Nanobody mutations against a Bacillus transglutaminase-like protein

The target is a transglutaminase-like superfamily protein from Bacillus, possibly a single domain of it.

Target sequence: MLKVRVQVFLLLFYIDYLLDKKGLKETCEWIKTKKRKVTQDSVKPEELYKICEIIQTACNKHFLKDKALCLHQSLVGYYILSKNGYNVNMCVGASKVNFTAHAWIEFQERVINDTPDVKEAHNVLFSI

Starting nanobody, numbered sequentially along the chain: QVKLQQSGGGLVQPGGSLRLSCAASESISGLYAMGWYRQAPGNQRELVATINNFGRARYADSVKGRFTISRDNAKNTVYLQMNNLEPGDTAVYYCNLAILGWGGSLYYYWGQGTQVTVSS

A model of the two together, with the target as the first chain:
Amino acid sequence: MLKVRVQVFLLLFYIDYLLDKKGLKETCEWIKTKKRKVTQDSVKPEELYKICEIIQTACNKHFLKDKALCLHQSLVGYYILSKNGYNVNMCVGASKVNFTAHAWIEFQERVINDTPDVKEAHNVLFSI
Amino acid sequence: QVKLQQSGGGLVQPGGSLRLSCAASESISGLYAMGWYRQAPGNQRELVATINNFGRARYADSVKGRFTISRDNAKNTVYLQMNNLEPGDTAVYYCNLAILGWGGSLYYYWGQGTQVTVSS
């Protein structure tokens, strides 16, 4: 939706500002305080896949696209979905093969903003 | 530059116990995890256990219930208590520090390695 695209655009700037001014730990803690009551417990995962695709597309076309990698995209998605009553977790993990970082979002134990196999290909280090 | 100094390990009979220690040369701030990987000859290095700066521990399925990771923040040290050891636990154990930087990159530091051998 156009409204979601505008929200992602503005939020990406704000998330980047918070990371720069407050750092990653404090930014994650701030986002966690914005979680709302879970009100969306019967939603089909396919609805969340589409929202996450919109977020990814907006981040890839953003002025900050070179910085807006999986972490920014997952932070934006985590904020939007948690604020709208979806019980999601954001995970950050290390590849089992080459130890590179990856971030993703889970809903009902399912990866919703990436391929399903990222969960098995990584060792989770952080979950919020 | 952070350095990781490992201690512990050695030879033990099946069913025995060992405790590994890993001390960081300085305090670590921000988002990070410390833990243990292991590598047996001919195998890839695999995660055993981690504990992050929030205190959340995670374990490989093969060691759940037998291994416990813990942390002493005052000493910048993590410990791996390994109980009910099996021959399949034989490997070189490497302490790991993973620091999550801005932009999502992980910066890794490794200890020197400690041999653990489980043999009758």
């Amino acid at each position: 939706m156009l409204k979601v695209r505008v929200q992602v655009f503005l939020l990406l700037f704000y998330i980047d500002y918070l990371l720069d001014k407050k750092g990653l730990k404090e930014t994650c803690e701030w986002i966690k305080t914005k979680k709302r009551k879970v009100t969306q417990d019967s939603v089909k995962p396919e609805e969340l896949y589409k929202i996450c695709e919109i977020i990814q597309t907006a981040c890839n076309k953003h002025f900050l696209k070179d910085k807006a990698l999986c972490l920014h995209q997952s932070l934006v998605g985590y904020y939007i979905l948690s604020k709208n009553g979806y019980n999601v977790n954001m995970c950050v993990g290390a590849s089992k093969v080459n130890f590179t970082a990856h971030a993703w979002i889970e809903f009902q134990e399912r990866v919703i903003n990436d391929t399903p196999d990222v969960k098995e290909a990584h060792n989770v280090l952080f979950s919020i | 530059q952070v350095k990781l100094q490992q201690s512990g390990g050695g030879l033990v009979q099946p069913g025995g116990s060992l405790r590994l220690s890993c001390a960081a040369s300085e305090s670590i701030s921000g988002l990070y995890a410390m833990g243990w990987y292991r590598q047996a000859p001919g195998n890839q290095r695999e995660l055993v256990a981690t504990i992050n700066n929030f205190g959340r521990a995670r374990y490989a399925d093969s060691v759940k219930g037998r291994f416990t990771i813990s942390r002493d923040n005052a000493k910048n040290t993590v410990y791996l208590q390994m109980n009910n050891l099996e021959p399949g636990d034989t490997a070189v154990y490497y302490c790991n520090l993973a620091i999550l930087g801005w932009g999502g990159s992980l910066y890794y530091y490794w200890g020197q390695g400690t041999q653990v051998t489980v043999s009758s």

All structures and outcomes here come from computational prediction, and no affinity has been measured.

Trial 1. W102V, in CDR3, gives a higher predicted affinity than the starting design. The tryptophan lies against target L19 and K67, whereas valine only grazes target L19, L24, L71 and H72. Closer contact therefore does not explain the gain. A compact hydrophobic side chain may simply be easier to fit beside these helical residues than a bulky indole. The W102V design becomes the parent.

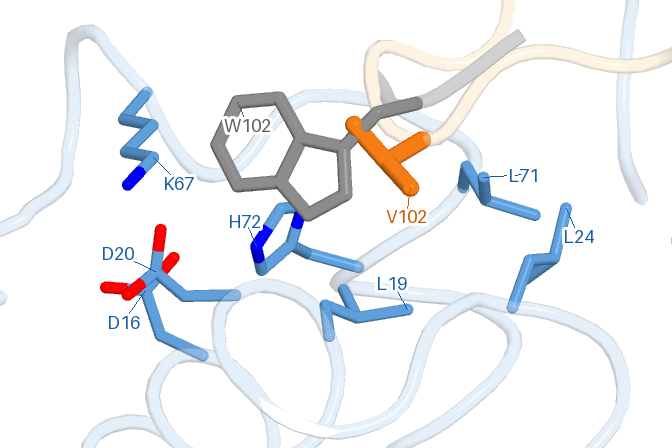
W102V beside target L19, L24, K67, L71 and H72, with the old side chain in gray, the new one in orange and target residues in blue. In every panel, a dashed line is a polar contact in that particular model; the description keeps to bonds found in a majority of the models.

Trial 2. With L100G, also in CDR3, predicted affinity is much lower. The parent's leucine sits against target L24, V92 and F126, a hydrophobic patch where a helix and strand residues come together. The glycine variant cannot be placed on the target with confidence. Removing the side chain presumably leaves that patch uncovered and may also loosen the loop, so leucine stays.

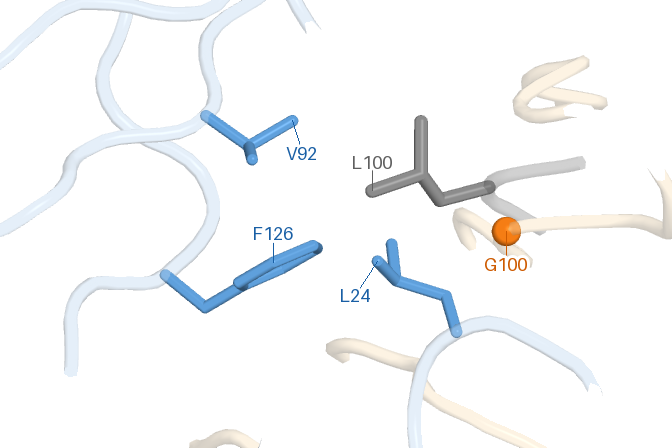
L100G with target L24, V92 and F126.

Trial 3. R58D, in CDR2, lowers predicted affinity. Arginine rests on target V124 and hydrogen bonds to its backbone, while the shorter aspartate, which lacks arginine's donor groups, hardly reaches that residue. Elsewhere, binder T50 picks up target L125 and binder R56 picks up target S127, but binder A33 loses L125. The new contacts apparently do not make up for the weakened hold on this strand, and the parent is kept.

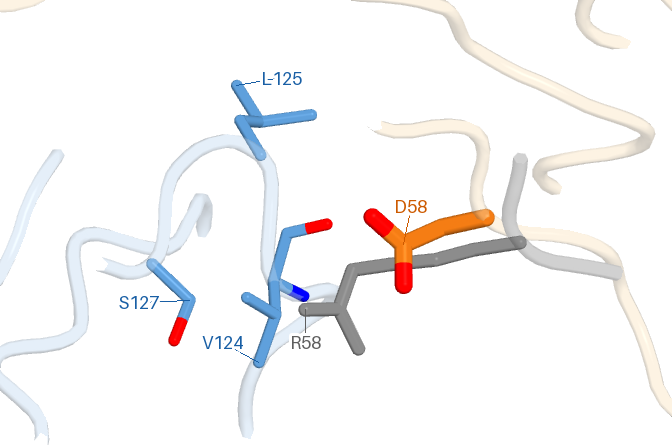
R58D near target V124, L125 and S127.

Trial 4. Predicted affinity is lower for T50I, in CDR2. Threonine only brushes target L125, and isoleucine makes full contact with it, a sensible hydrophobic pairing taken by itself. However, binder A33 loses its own contact with L125, and binder F54 comes away from target I128. The larger side chain may be displacing its neighbors rather than filling empty space. The mutation is dropped.

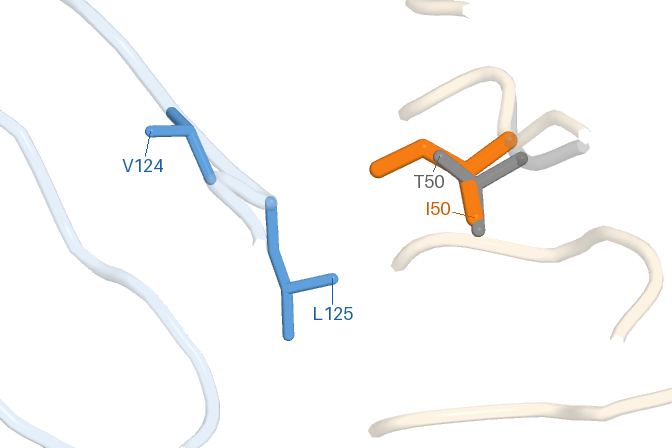
T50I next to target V124 and L125.

Trial 5. L100M, in CDR3, leaves predicted affinity far lower than the parent's. Methionine is hydrophobic and similar in size to leucine, yet the defined seat on target L24, V92 and F126 gives way to an uncertain binding mode. Taken with the glycine result, this suggests that the patch needs leucine's branched shape, which a flexible, unbranched chain reproduces poorly. Leucine is retained.

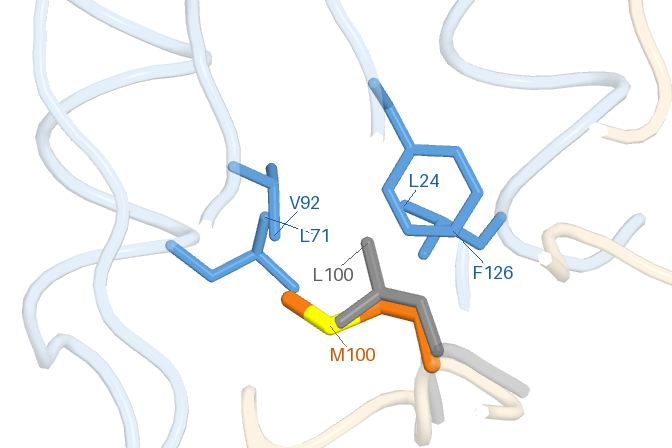
L100M among target L24, L71, V92 and F126.

Trial 6. G101R, in CDR3, leaves predicted affinity essentially unchanged. Glycine and arginine alike make only glancing contact with target L24 and L71, though the variant loses the contact between binder F54 and target I128. That such a large, charged side chain is tolerated suggests it points toward solvent, even though its neighbor L100 is closely engaged with the target. With nothing gained, the parent stands.

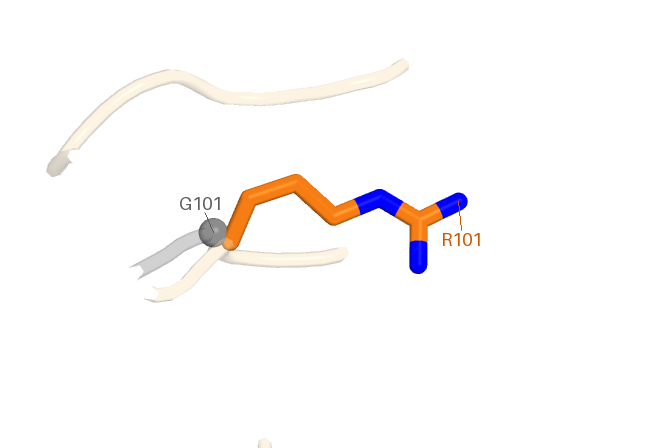
G101R, with no target residue close enough to be drawn.

Trial 7. The CDR3 mutation L106I gives a lower predicted affinity. Leucine spans target A94, A101 and L125, all in strands. Isoleucine keeps the alanines but loses L125, and a contact gained between binder W110 and target F99 does not compensate. The two side chains are isomers, so the likely cause is geometry: branching closer to the backbone leaves less bulk at the tip to meet L125. The parent keeps its leucine.

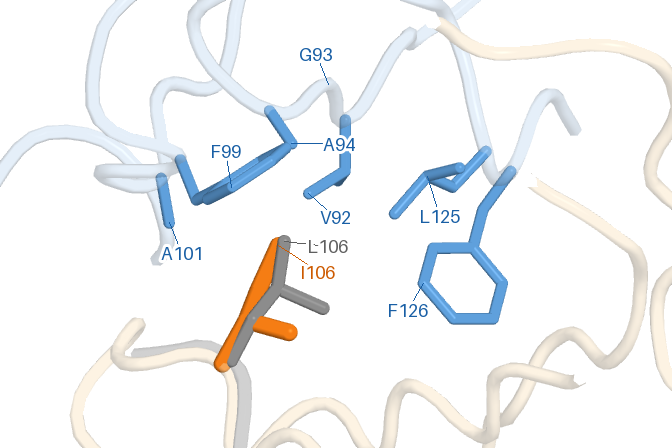
L106I with target V92, A94, F99, A101, L125 and F126.

Trial 8. Y32V, in CDR1, makes predicted affinity much lower. The tyrosine has only a marginal contact with target F126, yet the valine variant has no reliably modelled complex. So small a contact does not account for so large a loss. The ring may instead support the binder's own loops, next to L31 and A33, which both meet the target. Valine is not carried forward.

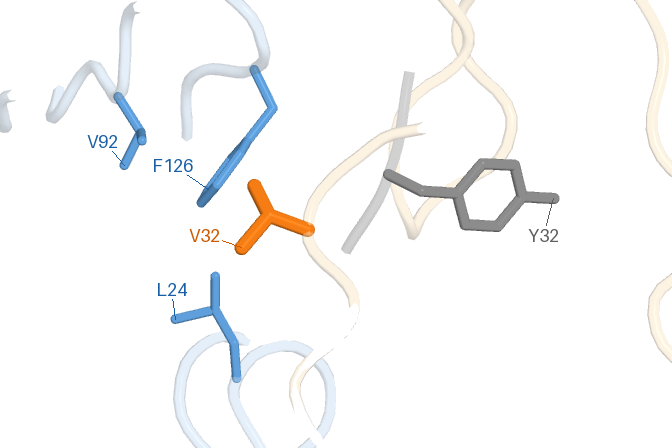
Y32V near target L24, V92 and F126.

Trial 9. For G30Y, in CDR1, predicted affinity is again far lower. Glycine lies just within reach of target K25, in a helix, and with tyrosine there the binder's placement becomes uncertain. There may be no room for a ring, or the loop may need a backbone conformation that glycine adopts more easily than other residues. This trial cannot separate the two possibilities, and the parent is unchanged.

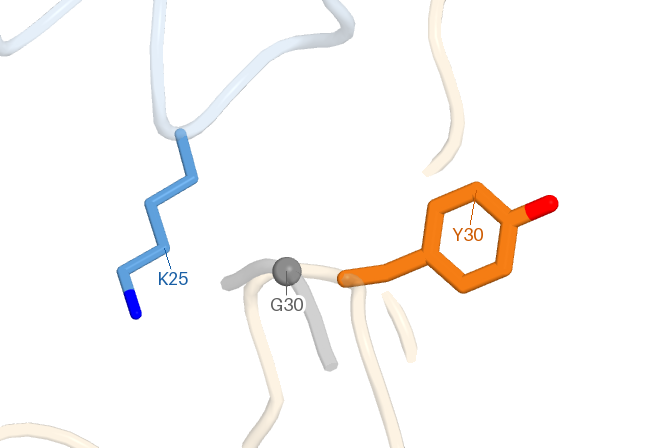
G30Y beside target K25.

Trial 10. Y32R, in CDR1, brings predicted affinity sharply lower. As with valine, a design whose tyrosine just skims target F126 turns into one with no dependable binding mode. Neither a small hydrophobic residue nor a long charged one can stand in here. That points to a need for the aromatic ring, perhaps for loop structure, although the target contacts do not establish it. Tyrosine stays.

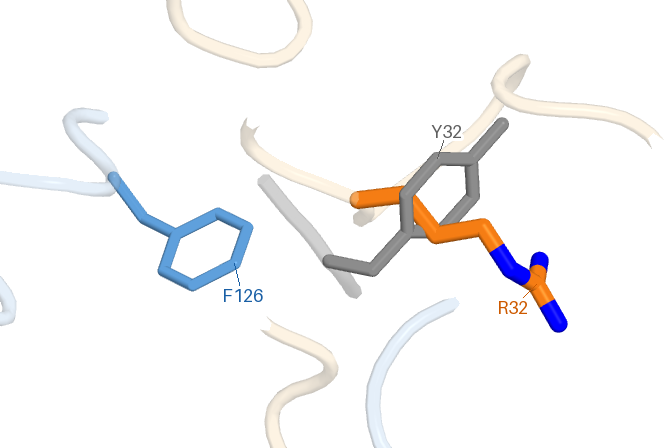
Y32R beside target F126.

Trial 11. Predicted affinity is much lower with G104R, in CDR3. The glycine passes lightly over target L71 and A101, and the arginine variant yields no trustworthy model of the complex. Unlike position 101 of the binder, this one may face the target too closely to take a long, charged side chain, or the loop may depend on glycine to turn. The mutation is discarded.

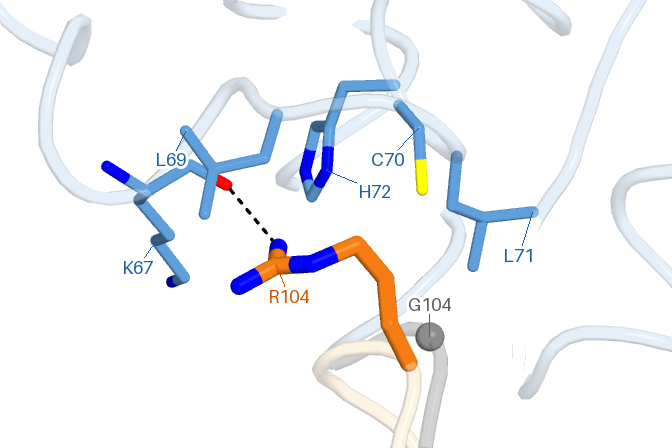
G104R with target K67, L69, C70, L71 and H72.

Trial 12. L100K, in CDR3, also has a far lower predicted affinity. Where leucine covers target L24, V92 and F126, lysine would bring a charge onto a nonpolar surface, and the variant cannot be confidently positioned. Burying that charge is probably costly, but glycine and methionine fare badly without one. The common explanation is more likely the loss of leucine's particular fit, and the parent holds.

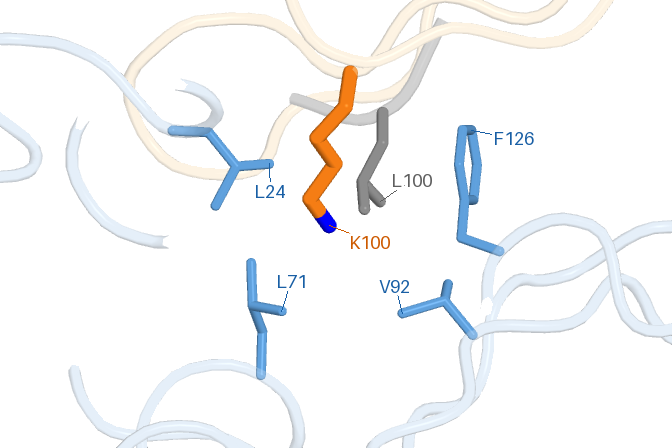
L100K laid onto the parent's pose, with target L24, L71, V92 and F126.

Trial 13. V102L, in CDR3, gives a lower predicted affinity than the parent. Valine's light contacts with target L19, L24, L71 and H72 are replaced by firmer ones with L19 and the loop residue G23. Binder W110 also gains target F99, while binder F54 loses target I128. Both leucine and tryptophan press on L19 and both trail valine, which suggests that this site prefers a short side chain. Valine remains.

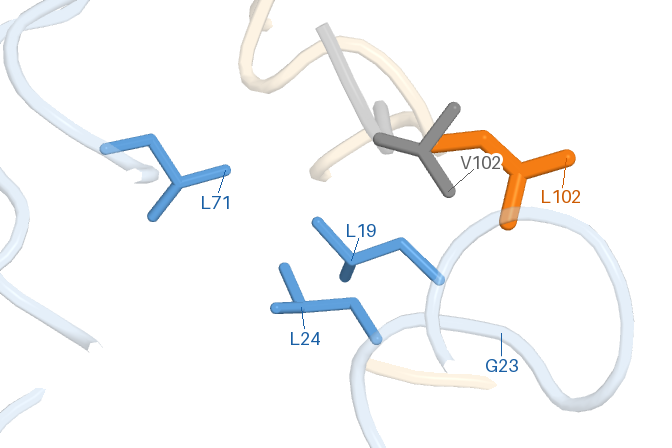
V102L among target L19, G23, L24 and L71.

Trial 14. With L31N, in CDR1, predicted affinity ends up far lower. Leucine lies against target L24, K25 and F126, bridging helix and strand and sharing L24 and F126 with binder L100. The asparagine variant has no well-defined placement. Its amide is roughly leucine's shape but polar, so the loss probably reflects a need for hydrophobic cover on this patch. The parent is retained.

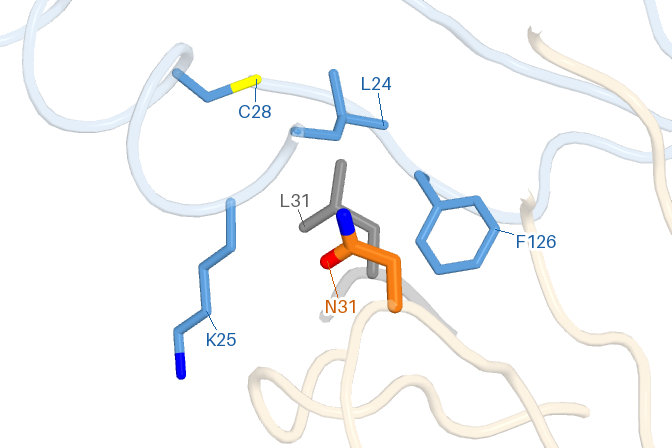
L31N with target L24, K25, C28 and F126.

Trial 15. A33I, in CDR1, is predicted to have much lower affinity. Alanine's methyl group already meets target L125, and with isoleucine the complex is no longer modelled with confidence. The chemistry is still hydrophobic, so size is the likely problem. As T50I also suggests, there seems to be little spare room around L125. Alanine is kept.

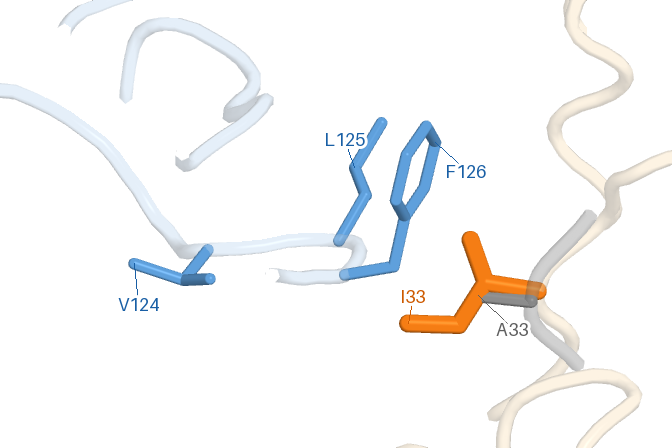
A33I near target V124, L125 and F126.

Trial 16. Y108N, in CDR3, gives a much higher predicted affinity. Tyrosine both hydrogen bonds to the backbone of target F99 and lies against that residue. Asparagine keeps the hydrogen bond and gives up the packing, while binder W110 gains contact with F99 and binder F54 loses target I128. Removing the ring may let the framework settle around F99. The W110 contact alone cannot explain the gain, since it also appears with L106I and V102L. The mutation is carried forward.

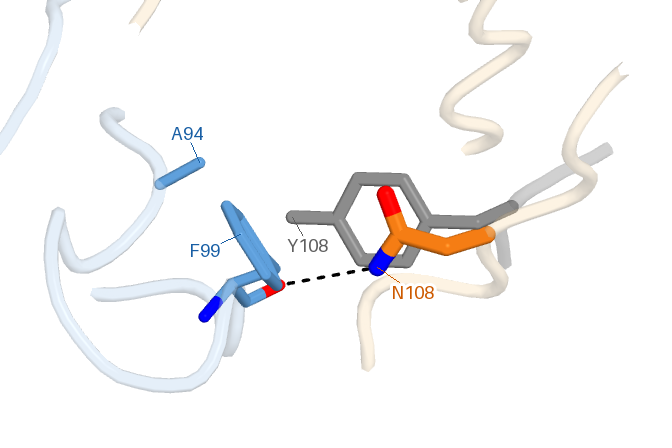
Y108N with target A94 and F99.

The best design overall is W102V/Y108N, with a confidently modelled interface and a far higher predicted affinity than the start.

Final nanobody: QVKLQQSGGGLVQPGGSLRLSCAASESISGLYAMGWYRQAPGNQRELVATINNFGRARYADSVKGRFTISRDNAKNTVYLQMNNLEPGDTAVYYCNLAILGVGGSLYNYWGQGTQVTVSS

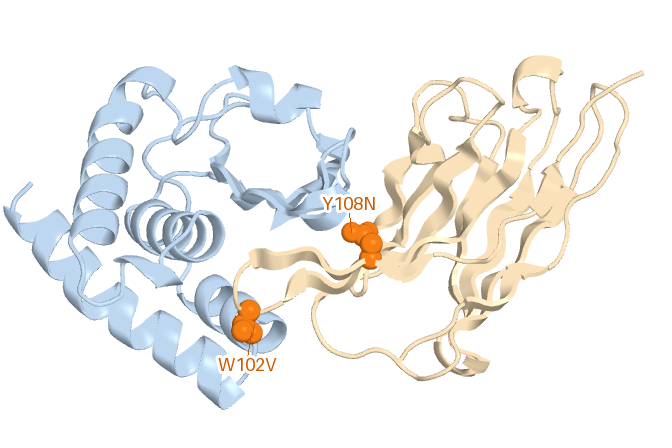
The whole final complex, with the target in pale blue, the binder in pale orange and the side chains that differ from the start as orange spheres.

The predictions favor a binder that covers the target's hydrophobic patch at L24, V92 and F126 with leucines at positions 31 and 100. Along the target's N123 to F126 stretch, they favor a small residue at binder 33 and a leucine at 106 that reaches L125. Polar groups help by meeting the strand's backbone: in the final model, binder N52 and R58 both hydrogen bond to target L125, although N52 itself is untested.

At the edges, smaller side chains are favored. Valine suits binder 102, where it finally rests on target G23 and L24. Asparagine at binder 108 keeps the backbone hydrogen bond to target F99, while framework residues Y37, R45 and W110 surround that phenylalanine.

The predictions argue against extra bulk at binder 33, 50 and 102, a polar residue at 31, an acid at 58, and even conservative swaps at 100 and 106. They also favor keeping binder G30, Y32 and G104, which matter far more than their slight target contacts suggest, while binder 101 tolerates arginine without benefit. In these models, a close fit of shape counts for more than added contact.